# Fitting a nanobody to a Pseudomonas DUF218 protein

A glutamate on a helix marks the binding site considered here, on a DUF218 domain-containing protein from Pseudomonas. The binder is a 113-residue nanobody (VHH). All structures and outcomes come from computer modelling, with nothing measured experimentally.

Target sequence, possibly one domain of the protein: MHSDSVTALVTQLFGADVLVPVDALIIMGSPHHIDEIAQAANIIIQITKPRVIIPSGYQGEAEALAHACIKRGAPAERFVLEQQARHTEENVRYSLALVNNLPGKQRVGYVCKNYASLRCRLTFERYRNGHECYGFTVNLFEEALEDFQRNPLFKQKLAGELKKVLNYSARGWIAPIPPNAAYTRADIEQLYGALAASQETLPIALR

Starting nanobody, numbered sequentially rather than by an antibody scheme: EVQLVESGGGVVQPGGSLRLSCVASRISVRNSQMAWYRQTPGNQRDWLATIFPLGGKAYADSVKGRFTVSRDNAKNTVYLQMNSLRPEDTALYYCRDMQQGYWGQGTLVTVSS

Co-folded model of the target and the binder:
């Protein structure tokens, strides 16, 4: 696979939606990088103006995200915690259950790490239940997404996510690729092969 | 199914203190996000304070430094300690379970000379 083609496909698969007004914003939990995620989430909150903000994750992740956002000026009264989710499928399913308590079809934004955005998008598509879902991302690396090949760890994260997408779709844990998508399962397999091959030259200490 | 019962309201002079109680049934306050609101005639309910499941707290600017939210897990009760009360604090006070959205019936606080 050509290097320019690899970068173009990664940018397409892991890109964010344009920031638009939403009714609810789900913030995907993480055991790490709470402050960085909260900083990005606060910018997204200011632009998308959600009426309900749902940090999601167990072991105190949801509350830590809420506190970090509120400390940075987010409107505390809009927060409703999802505290039980142990992984992405539960983050999506349990947080959408809270959204489903609202009347009618909702516009639902979600915030996730850019390298996880493909898996998040397919997970939301599986559970969206008539809601409109919009994916927003946090970049935790120095390099922009289109420059990911300059950072071996960024490349490693993307390869790991492609492997998860292939495995999870086979298990039915995420939605299949939409029939009108500009990419196929075969494109994802080929991209994974290209990224995994380049990882084999990295020292173990960098993995 | 969740039931919230507020108490502790009353008449107090400016500068005085009151402690409101909210006794919960069919939820544990330890594991719940609970909030206090107040309402004056003709207005929306205004958010005052939140206590998060792990003990974090947040306050509206109008009450920060004067009001304190807390809980007693053994009594399944959430409190609002209100100090340095002002006439503009006169309102009907509600507690709320934020996950399921249940409200209590309210307890009246009147601050007047």
């Amino acid at each position: 696979m050509h290097s320019d083609s690899v970068t173009a496909l990664v940018t397409q698969l892991f890109g964010a939606d344009v920031l638009v007004p939403v009714d609810a914003l789900i913030i995907m939990g993480s055991p790490h990088h709470i402050d960085e995620i909260a900083q990005a989430a606060n910018i997204i909150i200011q632009i998308t103006k959600p009426r309900v903000i749902i940090p999601s994750g167990y072991q105190g992740e949801a509350e830590a995200l809420a506190h970090a956002c509120i400390k940075r000026g987010a409107p505390a009264e809009r927060f409703v915690l999802e505290q039980q989710a142990r992984h992405t499928e539960e983050n999506v399913r349990y947080s959408l259950a809270l959204v489903n308590n609202l009347p009618g079809k909702q516009r639902v934004g979600y915030v996730c790490k850019n390298y996880a955005s493909l898996r998040c998008r397919l997970t939301f598509e599986r559970y969206r239940n008539g809601h409109e879902c919009y994916g927003f991302t946090v970049n935790l690396f120095e390099e922009a997404l289109e420059d990911f090949q300059r950072n071996p760890l960024f490349k490693q994260k993307l390869a790991g996510e492609l492997k998860k997408v292939l495995n999870y779709s086979a298990r039915g844990w995420i939605a299949p690729i939409p029939p009108n998508a500009a990419y196929t399962r075969a494109d994802i397999e080929q991209l994974y092969g290209a990224l995994a091959a380049s990882q084999e030259t990295l020292p173990i200490a960098l993995r | 199914e969740v039931q919230l019962v507020e108490s502790g309201g009353g008449v107090v002079q400016p500068g005085g203190s009151l402690r409101l109680s909210c006794v919960a049934s069919r939820i544990s306050v330890r594991n719940s996000q609970m909030a206090w609101y107040r309402q004056t005639p003709g207005n929306q309910r205004d958010w005052l304070a939140t206590i998060f499941p792990l003990g974090g707290k947040a306050y509206a600017d109008s009450v920060k430094g004067r009001f304190t939210v807390s809980r007693d897990n053994a009594k399944n009760t959430v409190y609002l300690q209100m100090n340095s009360l002002r006439p503009e604090d006169t309102a009907l006070y509600y507690c709320r379970d934020m996950q399921q959205g249940y409200w209590g019936q309210g307890t009246l606080v009147t601050v007047s000379s």

That glutamate is target E63. The site also includes A66, H67, I70, A76, E77 and L98 in helices, and F79, V80, L81 and Q83 in loops.

At the start, the nanobody's CDR1 hydrogen-bonds to the target loop, through the backbone of N31 to Q83 and through Q33 to the backbone of F79 and L81. Framework W47 rests on target A76 and E77. In CDR2, F52 lies against target E63, H67, I70 and L81, P53 meets L81 and Q83, and the backbones of L54 and G56 bond to E63.

Each round mutates the best design so far and is compared with it.

## CDR2 and the target's E63 helix

Round 1. What does G56S, in CDR2, do to binding?

Prediction: It is predicted to strengthen binding, and is kept. Serine retains glycine's backbone hydrogen bond to target E63, adds a side-chain bond and nestles against it, probably because a hydroxyl suits a carboxylate. Binder G55 also bonds to E63, and Q99 to the target L81 backbone, while F52 loses target H67.

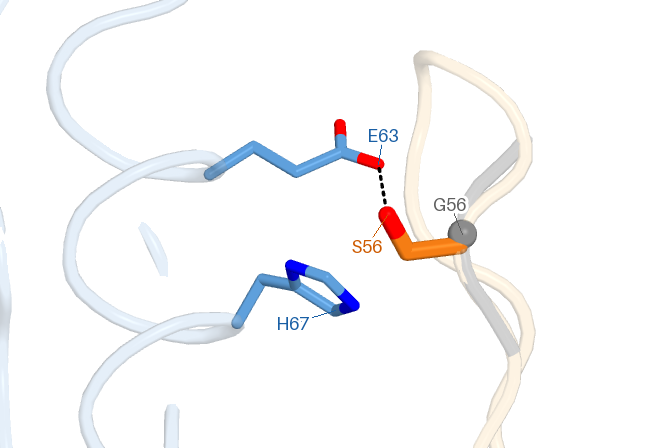
G56S near target E63 and H67, with the old side chain gray, the new one orange and target residues blue. The close-ups each come from a single predicted structure, whose polar contacts are dashed; only those that persist from model to model count as bonds in the text.

Round 2. How do F52L and S56F fare together in CDR2?

Prediction: The rank is essentially unchanged, so neither is kept. L52 holds target E63 and L81 but misses I70. F56 keeps the backbone bond to E63 and trades serine's other contacts there for H67. Binder P53 loses target Q83. Gains and losses may cancel.

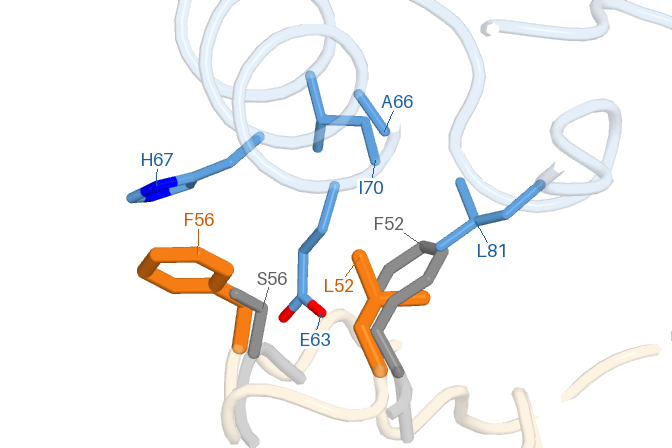
F52L and S56F with target E63, A66, H67, I70 and L81.

Round 3. What follows from F52Y with its neighbour P53E?

Prediction: This pair ranks far lower. Y52 retains only target L81, and E53 merely grazes L81 and Q83, where proline sat snugly. Binder Q33 loses its bond to target F79 and L54 leaves E63; their new contacts with V80 and Q83, respectively, apparently fail to compensate.

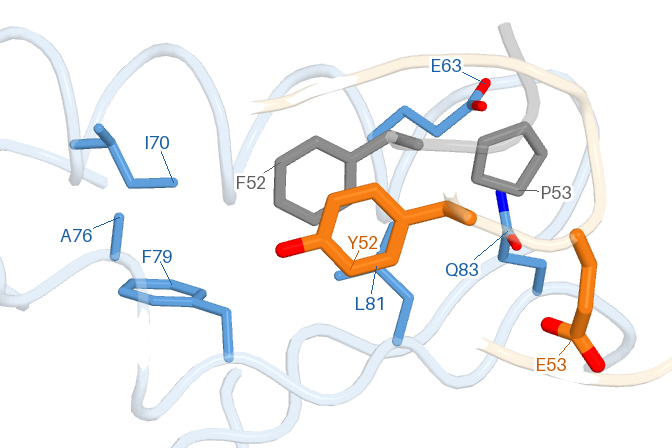
F52Y and P53E among target E63, I70, A76, F79, L81 and Q83.

Round 4. Where does L54G with S56M, both in CDR2, rank?

Prediction: Higher, making it the best design so far. G54 gives up leucine's packing against target E63 but keeps the backbone bond. M56 exchanges serine's bonds to E63 for contact with target A66 and H67, and binder G55 loses its E63 bond. Nonpolar packing along the helix may outweigh these losses, though neither mutation is tested alone.

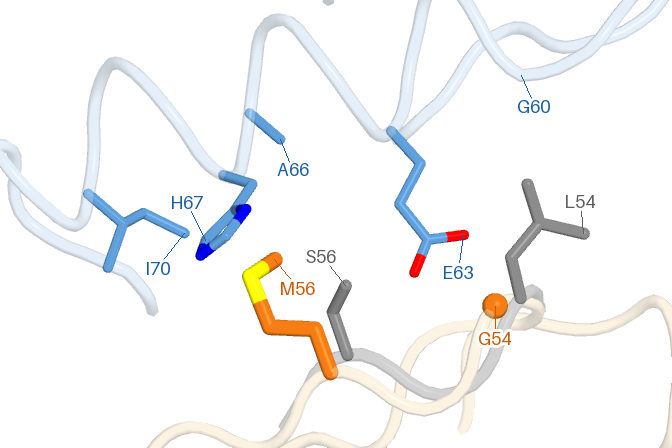
L54G and S56M beside target G60, E63, A66, H67 and I70.

## The edges of CDR2 and the neighbouring loops

Round 5. What is the effect of A58E, at the far end of CDR2?

Prediction: Binding is predicted to weaken. Alanine only brushes target A76, whereas glutamate presses against both I70 and A76. Placing a charge against these nonpolar residues probably costs more than the extra contact returns.

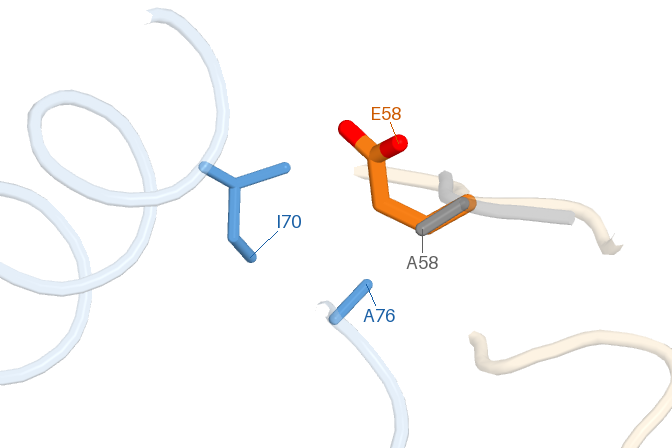
A58E next to target I70 and A76.

Round 6. How does M56G in CDR2 combine with M98K in CDR3?

Prediction: The variant ranks far lower, and the model cannot place it reliably. Glycine removes the side chain that met target A66 and H67. Lysine adds charge where methionine skimmed target E77, F79 and V80. The starting design also has G56, so glycine alone may not explain the result.

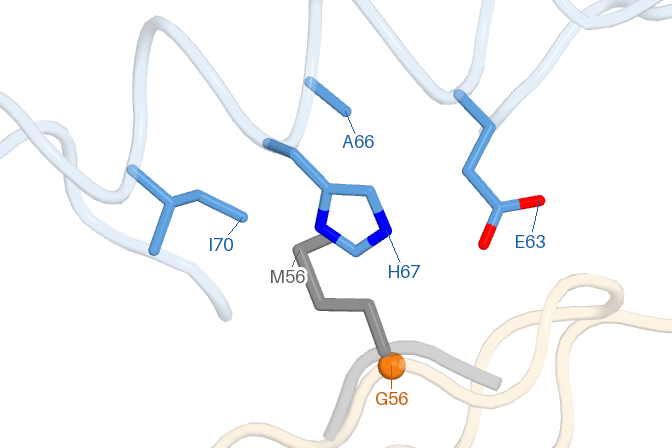
M56G with target E63, A66, H67 and I70.

Round 7. What comes of P53R and A58M, both in CDR2?

Prediction: They are predicted to weaken binding greatly. Both replace residues making only slight contact: R53 now bonds to target Q83 and Q84, and M58 reaches H67 and I70. Binder Q99 also gains target L98 and N101. However, binder F52 loses target E63 and I70, and G54 loses its E63 bond, suggesting that the longer side chains displace CDR2.

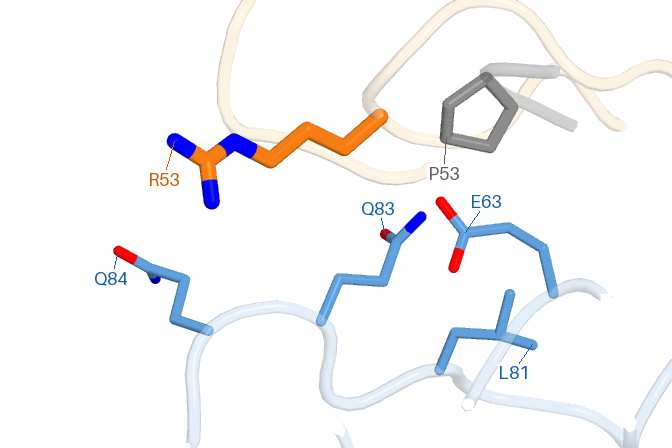
P53R near target E63, L81, Q83 and Q84.

Round 8. How does N31D in CDR1 perform with M56F in CDR2?

Prediction: The pair ranks higher and is carried forward. N31 has by now drifted to the margin of target Q83, and D31 restores the backbone hydrogen bond. F56 covers target H67 and I70 where methionine covered A66 and H67, a surface that plausibly suits a flat ring. Either mutation could supply the gain.

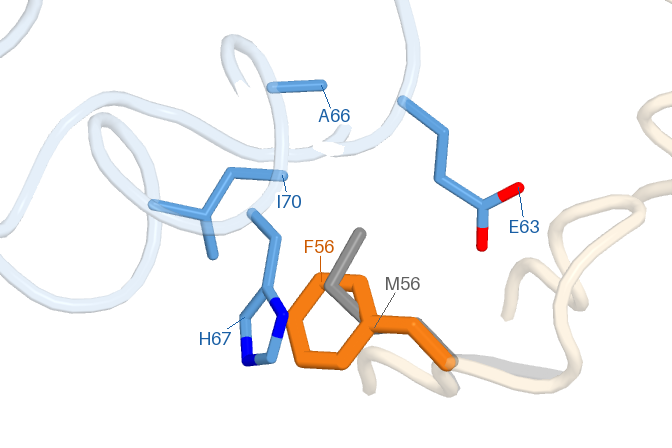
M56F alongside target E63, A66, H67 and I70.

## Around the target's H67, I70 and L81

Round 9. What happens with F56R in CDR2?

Prediction: Predicted binding weakens sharply, and no dependable bound arrangement emerges. The ring that covered target H67 and I70 is gone. Although E63 is nearby, a flexible, charged arginine seems a poor replacement on this patch.

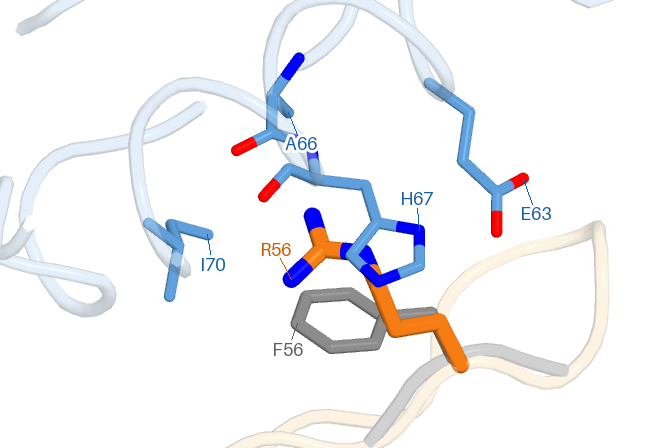
F56R laid onto the earlier design's pose, with target E63, A66, H67 and I70.

Round 10. Where does F52L in CDR2 with M98F in CDR3 land?

Prediction: It ranks far lower. L52 keeps target E63 but loses I70 and L81, while F98 settles against V80, which methionine only skimmed. Lost nonpolar packing is a plausible cause, but F52L is part of a neutral pair in round 2, so context or F98 may matter too.

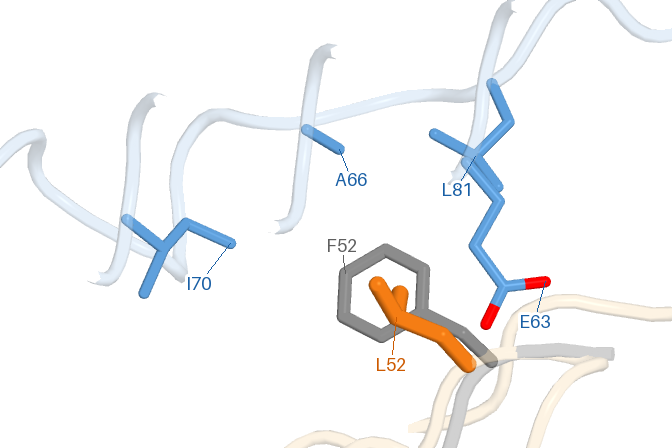
F52L with target E63, A66, I70 and L81.

Round 11. What does A58P do at the end of CDR2?

Prediction: The rank holds about level, and alanine stays. Proline fits more closely against target A76 without any evident benefit. Unlike the glutamate of round 5, it is compact and uncharged, which may be why it is tolerated.

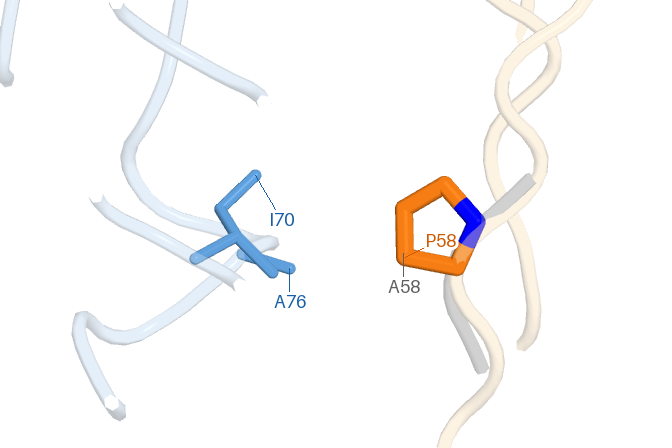
A58P beside target I70 and A76.

Round 12. How does F52Y fare alone in CDR2?

Prediction: Tyrosine is predicted to weaken binding. It keeps target E63 and L81 but loses I70. The only chemical difference is a hydroxyl, which probably fits badly in these largely nonpolar surroundings and shifts the ring.

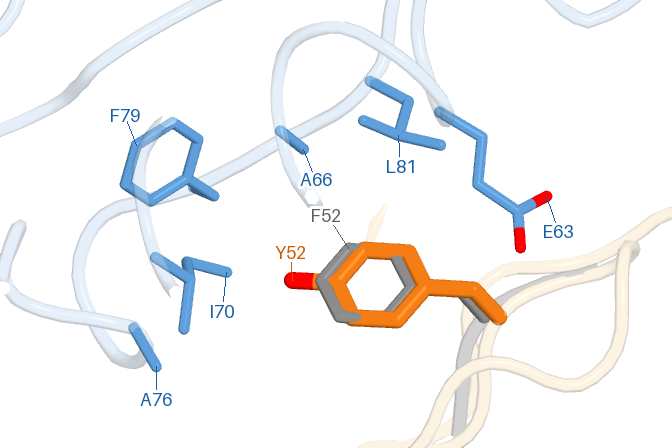
F52Y among target E63, A66, I70, A76, F79 and L81.

Round 13. And F56I, also in CDR2?

Prediction: Isoleucine ranks lower. It keeps target H67 and gains packing and a backbone bond at E63, but lets go of I70. Being hydrophobic is apparently not enough, and the ring's shape and reach seem to matter.

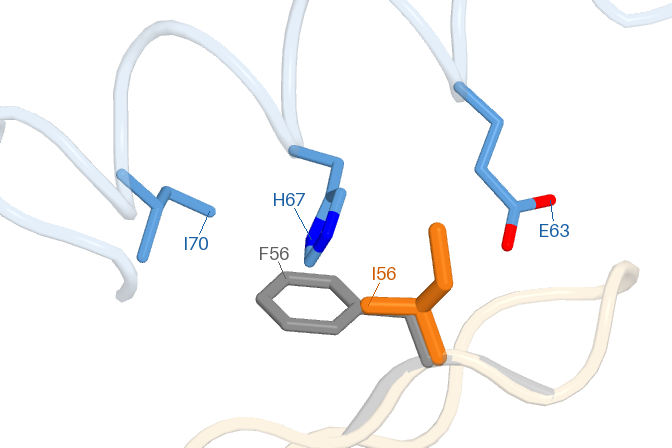
F56I near target E63, H67 and I70.

## Along the target's F79 to Q83 loop

Round 14. What results from Q33M in CDR1 with F52L in CDR2?

Prediction: The design ranks far lower, with its placement left uncertain. Methionine cannot reproduce glutamine's hydrogen bonds to the backbone of target F79 and L81, and leucine replaces the ring spanning E63, I70 and L81. The mutations' separate effects are unknown.

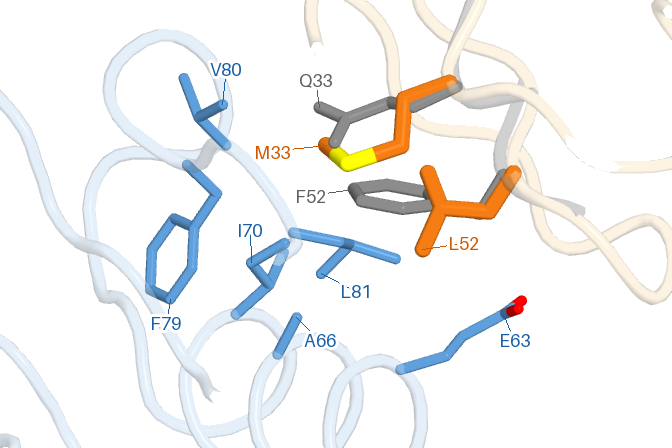
Q33M and F52L laid onto the earlier design's pose, with target E63, A66, I70, F79, V80 and L81.

Round 15. How does M98V in CDR3 compare?

Prediction: It ranks about the same, so methionine remains. Valine sits against target V80, whereas methionine lightly brushes E77, F79 and V80. This contact appears to add little.

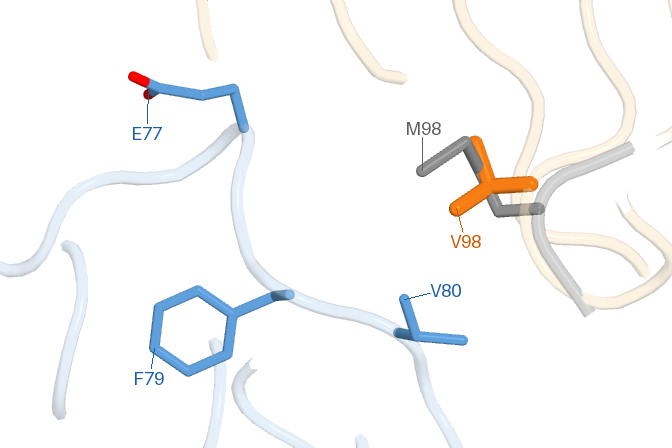
M98V with target E77, F79 and V80.

Round 16. What about D31N in CDR1 with P53T in CDR2?

Prediction: Together they are predicted to weaken binding. N31 loses the backbone bond to target Q83. T53 exchanges proline's packing against L81 for bonds to E63 and Q83, and binder F52 gains target F79. The contacts alone do not explain the drop, though losing proline may loosen the loop.

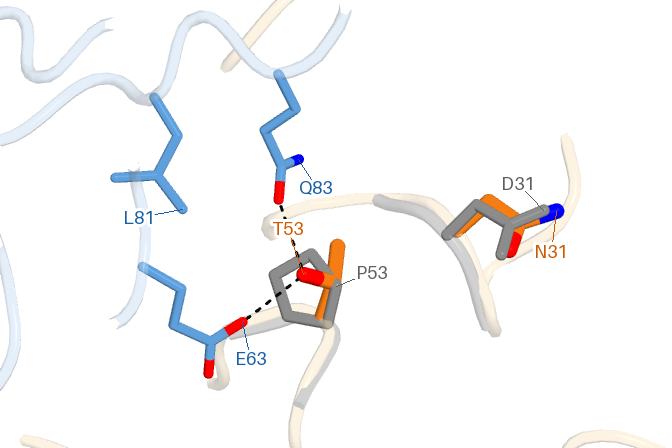
D31N and P53T near target E63, L81 and Q83.

Round 17. What do G55S and A58G do within CDR2?

Prediction: The rank falls far lower. S55 loses glycine's faint contact with target E63, and G58, like alanine, hardly meets A76. Binder F52 and G54 lose E63, and D31 loses its bond to target Q83. Binder F52, P53 and Q99 gain target F79, E63 and Q83, respectively. Moving a glycine may reshape the loop and shift the whole fit.

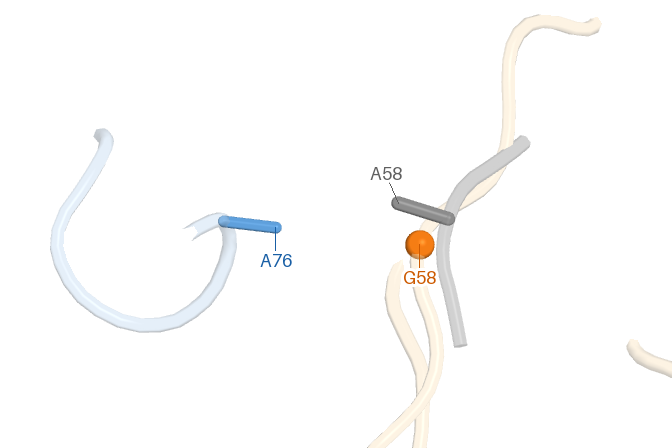
A58G next to target A76.

Round 18. How does D31F in CDR1 pair with P53R in CDR2?

Prediction: A large weakening of binding is predicted. F31 loses the bond to target Q83 and finds no lasting partner, while R53 lies against Q83 instead of L81. These bulky residues may disrupt the fit along the target loop.

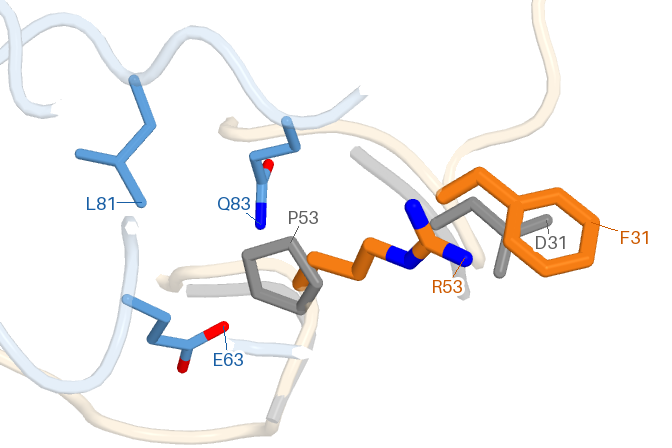
D31F and P53R with target E63, L81 and Q83.

## What this target wants

The best design overall comes from round 8 and differs from the start by N31D, L54G and G56F. It ranks far higher than the starting nanobody, and its predicted interface is confident.

Final sequence: EVQLVESGGGVVQPGGSLRLSCVASRISVRDSQMAWYRQTPGNQRDWLATIFPGGFKAYADSVKGRFTVSRDNAKNTVYLQMNSLRPEDTALYYCRDMQQGYWGQGTLVTVSS

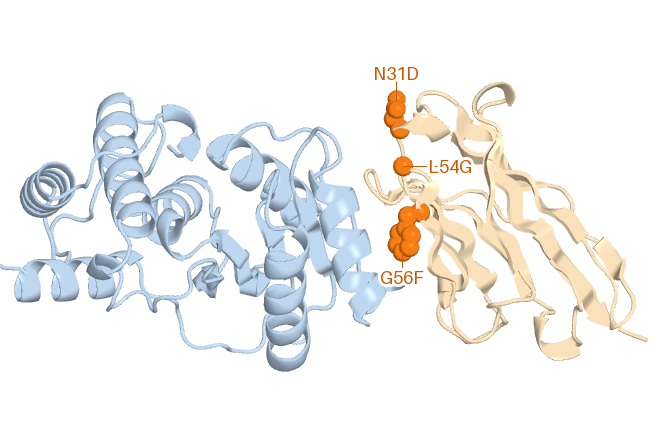
The whole final complex, with the target pale blue, the binder pale orange and side chains that differ from the start as orange spheres.

The predictions favor phenylalanine at binder positions 52 and 56. F52 spans target E63, I70 and L81, and F56 covers H67 and I70. Tyrosine at 52, or isoleucine or arginine at 56, each ranks lower on its own.

Around these rings, the favored design hydrogen-bonds through the backbones of binder G54 and D31 to target E63 and Q83, and through the glutamines Q33 and Q99 to the backbone of the target loop. Binder P53 rests on target L81, and W47 on A76 and E77. Every variant replacing P53, G55 or Q33 ranks lower, although each carries a second mutation.

Binder position 58 accepts compact, uncharged alanine or proline, and 98 accepts methionine or valine. The predictions argue against placing charge on the surface around target I70, and against adding contacts at the expense of those made by the two rings.